Interviewer: How does a nanobody grip a surface where arginines and lysines, which are comfortable in water, sit beside oily side chains that prefer to be covered? That is the problem at this site on RNA 2',3'-cyclic phosphodiesterase from Aquifex aeolicus.

The target is: MKVVRAFVGFFTSKSINEVAERIKKEVDLKIMGKWVEPQNVHMTLQFLGDITEAQAIEVIKNLQEISKKNIPFRIKYKGLGVFPDVKRPRVLWIGVSEGANKLTNLAKEVARLNAKKGIIPKNSKNFVPHVTICRIKSYDRKTLNELLRKYRTVEFGEDEVNKIALISSTLTSVGPIYTVVEEFYLGG

The starting nanobody is: QVQLVESGGGMVQPGGSLRLSCAASGFTFSYYDMSWVRRAPGKGPEWVSTIDSSGDYTSYADSVKGRFTISRDNAKNTLYLQMNSLKPEDTALYYCARDLGEWGYGTEFDHWGQGTQVTVSS

Predicted structure:
């Protein structure tokens, strides 16, 4: 039985897709790791890990149901943050200001319906809306602290969240390749 | 079913060495970062070390840098921790943990083993 590595989410618009490259150049090797390429910049609502084809079918059914119950909404991208915290930064990300509550509610509904089908969420309780720009492997602490301070109130752009998708990933030697398995437009 | 089984703990004198192993099953091991976490008596969990999914990048808590080495063998689904120059303060129950990375949203680990006891005393 074939499994795929998958998540539920959507790709971001052009307005923020190149932020990772711009910040990578600004920090000039003082923050190193896997910087996200423009075509891979995305918002994750639920990471699924390894799922079977049967599980993927159930997720697709749930996403179709959810898409009928939700209308498109605006989000604004603001600020930089890290996970888990500034003492041990492993993920550098762009935050969400406007629309963060709607994203959180959407992620909770995705997780709830998938859990009913035995597709256990990978930690939906602590969901934080974010767009990853670098998976940090090493960093200069002064550079990171200054970066987070500089960008705390900076708005990077906005998006209309008008679709949700099941997206699979394939790891290659040059990074992940993401493929839309199925997507649904929000329309209520 | 995700399973993580630690082994290799024991009692050693200060300055001694131990090598811990963690056998992983029930998931695609090579897709996940992995960590060692320890819990001393009466204390909360303390992160020790992380290795990324490919094995190319490692990181260590300041308290163990230069003394501990994390490694992995993705063909054998096994995580290792080589512990040298052990100190009494390294005494703890050591856990192998599956690391969520960005998917944890600030919560780092979703599965833990039963742990293996390391005791450093004269």
């Amino acid at each position: 039985m074939k499994v795929v590595r998958a998540f539920v989410g959507f790709f971001t618009s052009k307005s923020i897709n190149e932020v990772a490259e711009r910040i990578k150049k600004e920090v000039d090797l003082k923050i190193m790791g896997k910087w996200v390429e423009p075509q891979n910049v995305h918002m994750t609502l639920q990471f699924l890990g390894d799922i079977t084809e049967a599980q993927a079918i159930e997720v697709i059914k749930n996403l179709q149901e959810i898409s009928k119950k939700n209308i498109p909404f605006r989000i604004k991208y603001k600020g930089l943050g890290v996970f888990p915290d500034v003492k041990r930064p492993r993920v550098l990300w762009i935050g969400v200001s406007e629309g963060a509550n709607k994203l959180t509610n959407l992620a909770k509904e995705v997780a709830r319906l998938n859990a009913k089908k035995g597709i256990i969420p990978k930690n939906s309780k602590n969901f934080v809306p974010h767009v990853t720009i670098c998976r940090i492997k090493s960093y200069d602490r002064k550079t990171l602290n200054e970066l987070l301070r500089k960008y705390r109130t900076v708005e990077f752009g906005e998006d209309e969240v008008n679709k949700i998708a099941l997206i699979s990933s394939t790891l290659t030697s040059v990074g992940p390749i993401y493929t839309v398995v199925e997507e649904f437009y929000l329309g209520g | 079913q995700v399973q993580l089984v630690e082994s290799g703990g024991g009692m050693v004198q200060p300055g001694g060495s131990l090598r811990l192993s963690c056998a992983a099953s029930g998931f695609t091991f090579s897709y996940y970062d992995m960590s060692w976490v320890r819990r001393a008596p009466g204390k909360g969990p303390e992160w020790v070390s992380t290795i990324d999914s490919s094995g190319d990048y490692t990181s260590y808590a300041d308290s163990v840098k230069g003394r501990f080495t994390i490694s992995r063998d993705n063909a054998k689904n096994t995580l290792y921790l080589q512990m040298n120059s052990l100190k009494p303060e390294d005494t703890a129950l050591y856990y192998c943990a599956r690391d969520l990375g960005e998917w944890g949203y600030g919560t780092e680990f979703d599965h833990w083993g039963q742990g293996t006891q390391v005791t450093v005393s004269s």

Designer: The starting binder offers both acids and aromatic rings. Its Asp33, Asp99 and Glu108 pair with target Arg90, while its Trp103 rests against target Phe47. All structures and binding outcomes here are computed predictions, not measurements. Numbering runs sequentially along each chain, without an antibody scheme. Every swap is made in the best binder so far, called the template.

Interviewer: Can I order Tyr105Trp with Glu108Asp, both in the CDR3 loop, without losing binding?

Designer: Yes, predicted binding holds steady. Trp105 covers much the same patch as the tyrosine, trading target His130 for Lys125. Binder position 108 gives up salt bridges to target Arg88 and Arg90 and hydrogen-bonds to target Ser124. The pose shifts, so gains and losses may cancel. The template stays.

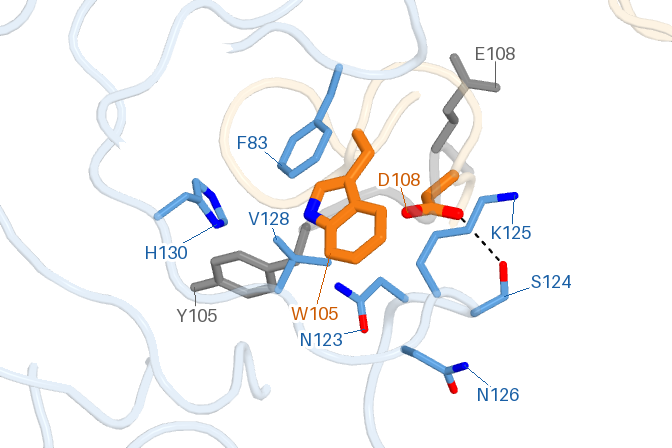
Tyr105Trp and Glu108Asp near target Phe83, Ser124 and Lys125, with the old binder laid onto the new pose, old side chains gray, new ones orange and target residues blue. Dashes in these pictures mark polar contacts in a single prediction; the description keeps to bonds found in a majority of the models.

Interviewer: How does Tyr31Asp, in CDR1, compare with the template?

Designer: It is predicted to underperform by a wide margin. Binder Tyr31 lies against target Arg5 and Asp50. Aspartate removes the ring and may repel that target acid, but the variant cannot be placed reliably, so this is only an inference.

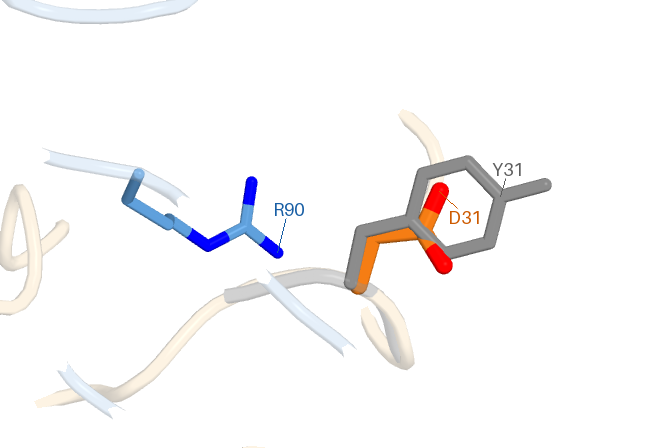
Tyr31Asp with target Arg90, the old binder laid onto the new pose.

Interviewer: Good or bad for binding: Leu100Gln, Tyr105Trp and Glu108Asp, all in CDR3?

Designer: Neither, by the prediction. Binder Leu100 only grazes target Asn123, whereas glutamine hydrogen-bonds to target Arg5 and meets Phe47. Trp105 keeps the tyrosine's partners and adds target Lys125, which Asp108 now pairs with in place of the arginines. The pose shifts and some CDR1 contacts are exchanged for others. Nothing carries forward.

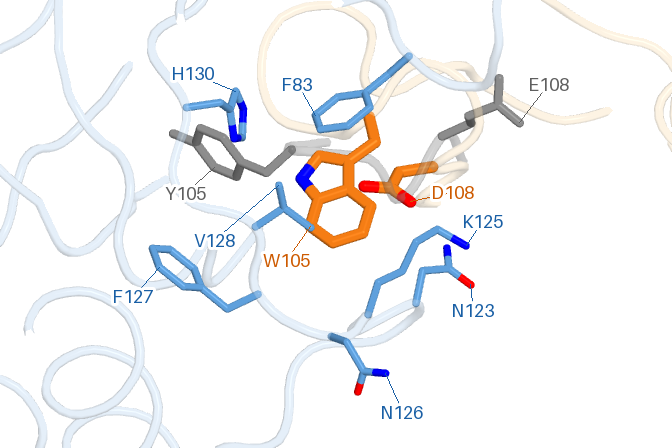
Tyr105Trp and Glu108Asp near target Phe83, Lys125 and His130, the old binder overlaid on the new pose.

Interviewer: Can I safely order Ser59Tyr in CDR2, with Trp103Tyr and Thr107Val in CDR3?

Designer: Yes, predicted binding improves greatly, and this becomes the template. Binder Ser59 has no steady partner, but tyrosine reaches target Arg90 and hydrogen-bonds to the backbone of target Ile136. A ring suits arginine's flat charged group. Tyr103 keeps the contacts with target Thr44 and Phe47, while Val107 leans on target Asn126 instead of hydrogen-bonding to it and makes a backbone hydrogen bond to target Asn123. Tyr59 is a tempting explanation, but no trial isolates it.

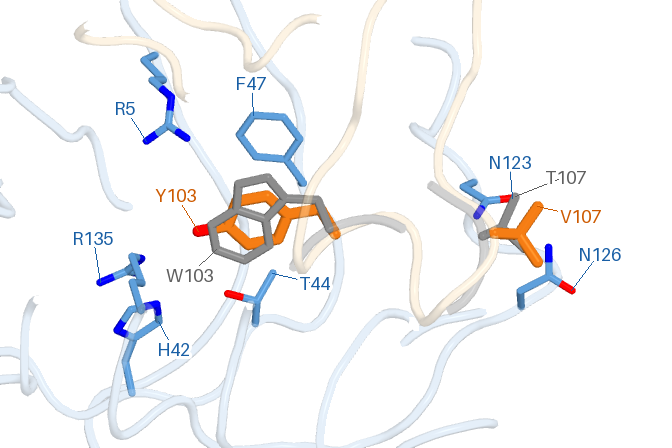
Trp103Tyr and Thr107Val among target Thr44, Phe47, Asn123 and Asn126.

Interviewer: How does Glu108Asp alone compare with that template?

Designer: It is expected to underperform. The binder's glutamate touches target Pro84 and bridges to both Arg88 and Arg90, while aspartate keeps only Arg88. The charge is the same, so the shorter reach probably matters here. Glutamate stays.

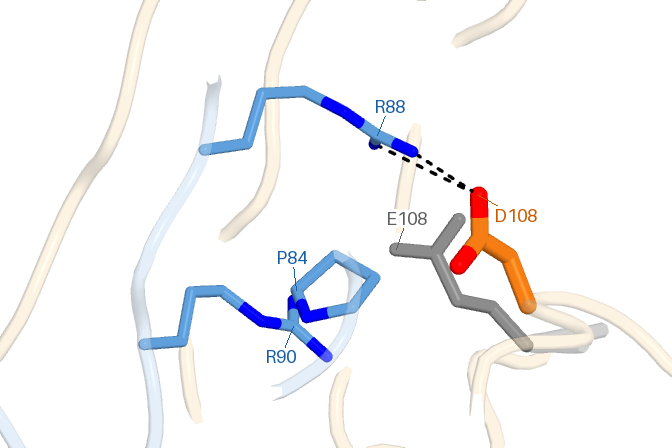
Glu108Asp beside target Pro84, Arg88 and Arg90.

Interviewer: Good or bad: Gly101Asp, Tyr105Trp and Val107Thr in CDR3?

Designer: Bad, with a large predicted loss. Where binder Gly101 brushes target Arg90, aspartate engages target Arg135 and Lys137. Trp105 gains target Phe47 and Asn123 but leaves Phe127 and His130, and Thr107 loses valine's backbone hydrogen bond. The whole binder sits differently, so an attractive new salt bridge says little about the overall fit.

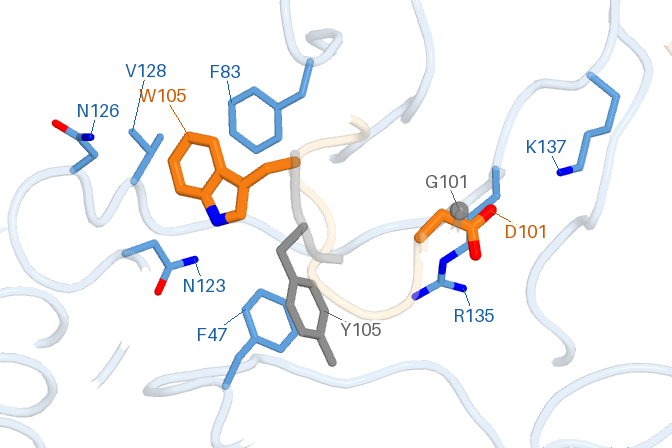
Tyr105Trp and Gly101Asp near target Phe47, Arg135 and Lys137, the old binder laid onto the new pose.

Interviewer: Can I order Tyr57Trp in CDR2 with Val107Thr and keep binding?

Designer: No, predicted binding drops. Binder Tyr57 hydrogen-bonds to the backbone of target Lys34 and touches Ile136. Tryptophan, bulkier and lacking the hydroxyl, does neither, and binder Asp56 loses its salt bridge to that lysine. Thr107 keeps its backbone bond and adds a hydrogen bond to target Asn126, so I suspect position 57, though the swaps come together.

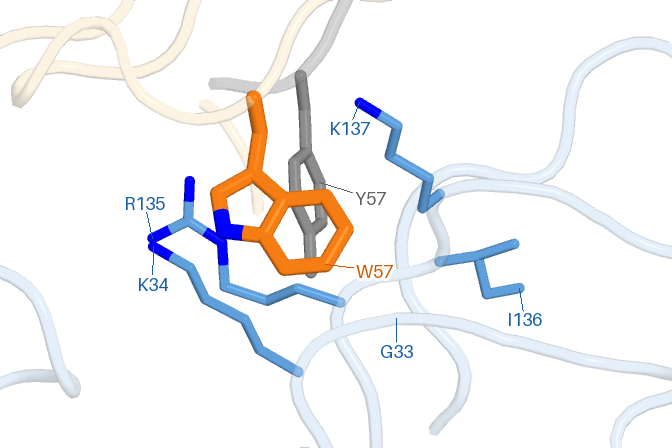
Tyr57Trp beside target Gly33, Lys34, Ile136 and Lys137.

Interviewer: How does Gly101Ala measure up?

Designer: It is predicted to outperform the template slightly, and replaces it. Glycine hardly reaches target Arg90, while alanine settles against target Pro84. A methyl group may fill a small gap or steady the loop. Elsewhere the effects are mixed: binder Tyr32 gains target Phe47, but binder Glu102 loses a hydrogen bond to target Thr132.

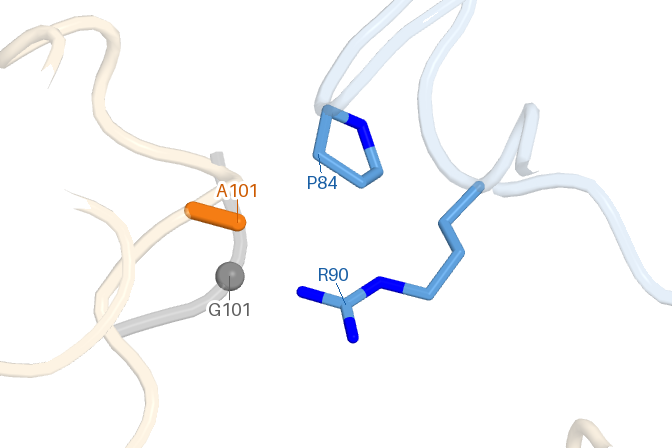
Gly101Ala near target Pro84 and Arg90.

Interviewer: Good or bad: Tyr57Gln, with Asp99Trp, Tyr103Trp and Val107Gln in CDR3?

Designer: Bad, and the predicted drop is large. Gln57 loses the tyrosine's whole patch, and Trp99 touches target Arg90 without balancing its charge as aspartate does. In a different pose, Trp103 adds target Phe7 and Ser169, and Gln107 finds target Lys122 and Asn123. Those gains apparently fail to cover the losses, though no single swap can be blamed.

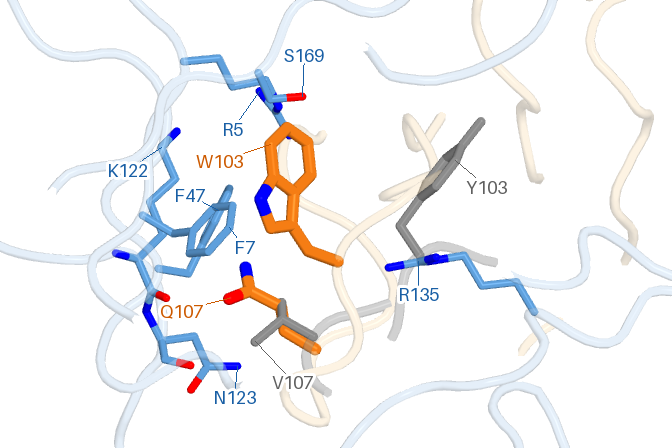
Tyr103Trp and Val107Gln near target Phe7, Phe47, Lys122 and Asn123, the old binder overlaid on the new pose.

Interviewer: Can I order Ser54Glu in CDR2, plus Leu100Met, Tyr105Trp, Val107Thr and Glu108Asp, without worrying?

Designer: Yes, binding is expected to improve, and all five enter the template. Glu54 reaches target Leu171, where serine has no steady contact. Trp105 hydrogen-bonds to the backbone of target Leu45 instead of Phe47, and its broad ring lies against the target helix at Ala107, Lys108 and Ala111. Met100 keeps leucine's contact with target Phe47, and Thr107 only skims the surface.

Asp108 retains the bridge to target Arg88. The glutamate it replaces no longer reaches target Arg90, so shortening may cost less than before. The credit belongs to the combination.

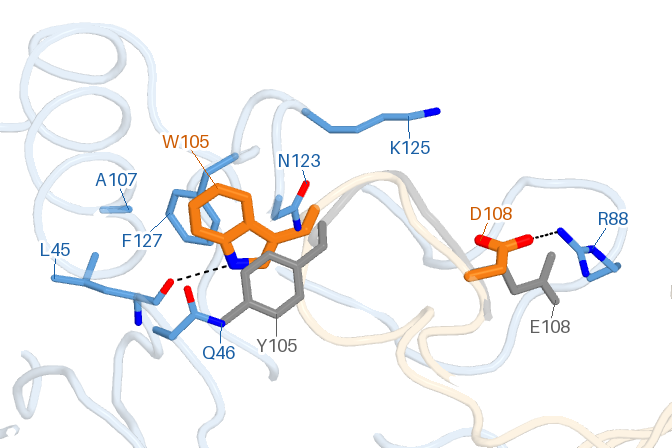
Tyr105Trp and Glu108Asp among target Leu45, Arg88, Ala107 and Phe127.

Interviewer: How do Glu54Ser, Met100Phe and His111Ser, the last at the end of CDR3, compare with this template?

Designer: They are predicted to underperform it. Ser54 loses target Leu171, and Ser111 loses histidine's faint contact with target Pro121. Phe100 scarcely meets target Phe47, perhaps because a rigid ring cannot adjust as methionine or leucine can.

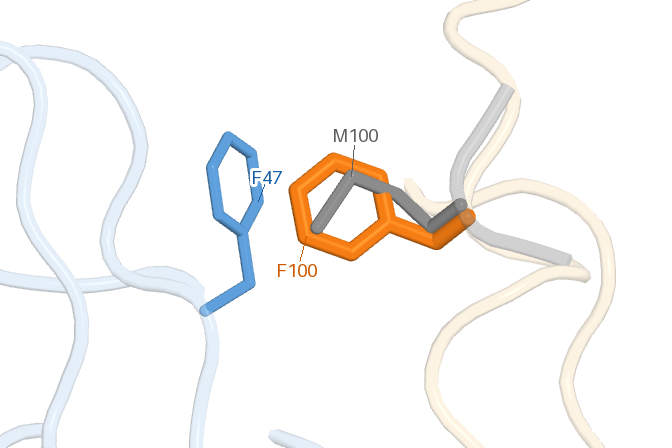
Met100Phe beside target Phe47.

Interviewer: Good or bad: Phe27Arg in CDR1, with Glu54Ser and Thr107Val?

Designer: Bad, by a large predicted margin. Arg27 loses phenylalanine's light touch on target Asp50, and neighbouring binder Thr28 loses its backbone hydrogen bond to that acid. Ser54 again leaves target Leu171. Val107 makes fuller contact with target Asn123 than threonine does, without rescuing the design.

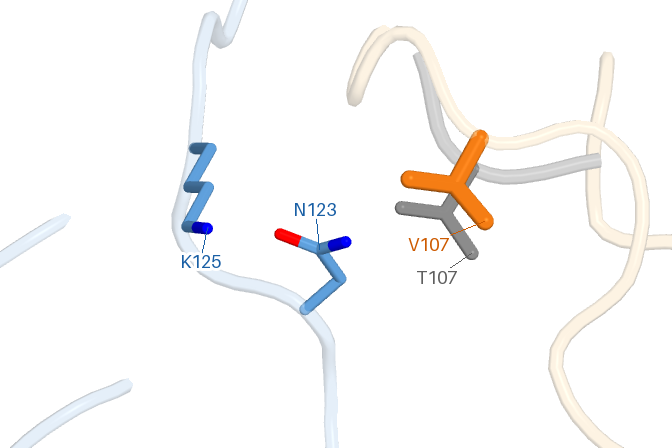
Thr107Val near target Asn123 and Lys125.

Interviewer: Can I order just Phe27Arg and Glu54Ser without losing binding?

Designer: No, predicted binding falls, though less steeply. Arg27 merely brushes target Met1, and both the Thr28 backbone bond and the contact with target Leu171 are lost again. Comparing these two trials suggests that Thr107Val adds a penalty in this background, which the contacts do not explain.

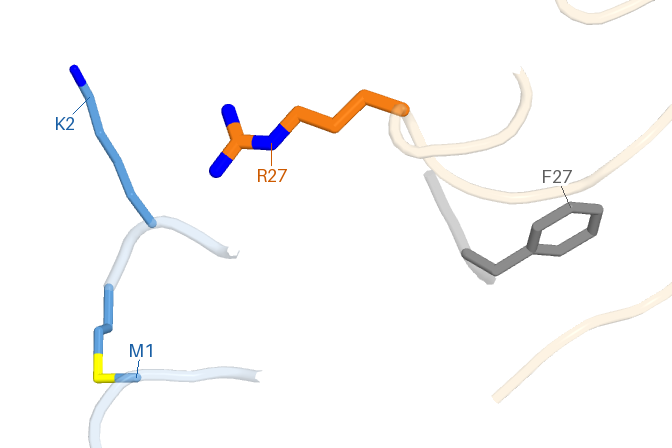
Phe27Arg near target Met1 and Lys2, the old binder laid onto the new pose.

Interviewer: How does Glu54Ser with Met100Ile compare?

Designer: It is expected to underperform the template. Ser54 gives up target Leu171, and Ile100 loses target Phe47, possibly because branching next to the backbone points it elsewhere. Binder Glu102 also slips off target Val91. The two swaps' effects cannot be separated.

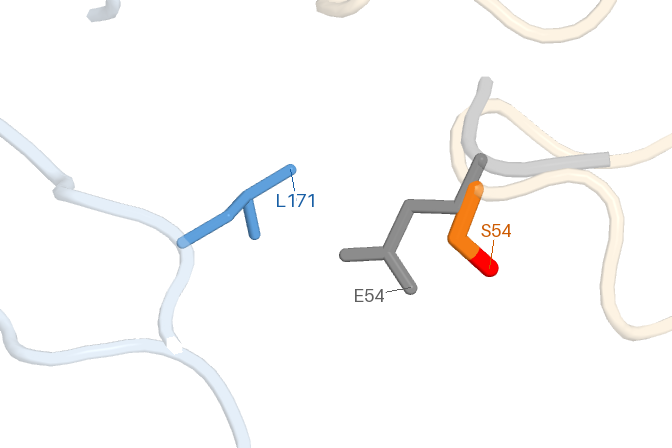
Glu54Ser beside target Leu171.

Interviewer: Which design is best overall?

Designer: The template from the tenth trial, predicted to bind far better than the start and with a confidently modelled interface. It carries Ser54Glu, Ser59Tyr, Leu100Met, Gly101Ala, Trp103Tyr, Tyr105Trp and Glu108Asp, with position 107 back at threonine.

Its sequence is: QVQLVESGGGMVQPGGSLRLSCAASGFTFSYYDMSWVRRAPGKGPEWVSTIDSEGDYTYYADSVKGRFTISRDNAKNTLYLQMNSLKPEDTALYYCARDMAEYGWGTDFDHWGQGTQVTVSS

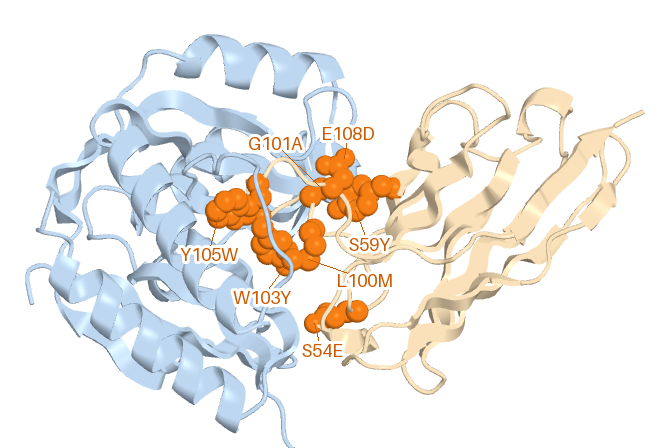
The whole final complex, target pale blue and binder pale orange, with side chains that differ from the start as orange spheres.

Interviewer: What does this target want from a binder?

Designer: The predictions favor acids facing its arginines: binder Asp33, Asp99, Glu102 and Asp108 against target Arg88, Arg90 and Arg135. Around them they favor rings, most of which also hydrogen-bond, with tyrosines at binder positions 31, 32, 57, 59 and 103. Alanine at binder position 101 gives a slight edge. The binder's Glu54, flexible Met100 and Trp105 are supported only in combination, and the preferences at 107 and 108 appear to depend on the surrounding swaps.

The predictions argue against aspartate at binder position 31, and against shortening Glu108 while it bridges two arginines. More tentatively, since these swaps come in groups, they disfavor replacing binder Tyr57 or Asp99, arginine at 27, aspartate at 101, and phenylalanine or isoleucine at 100.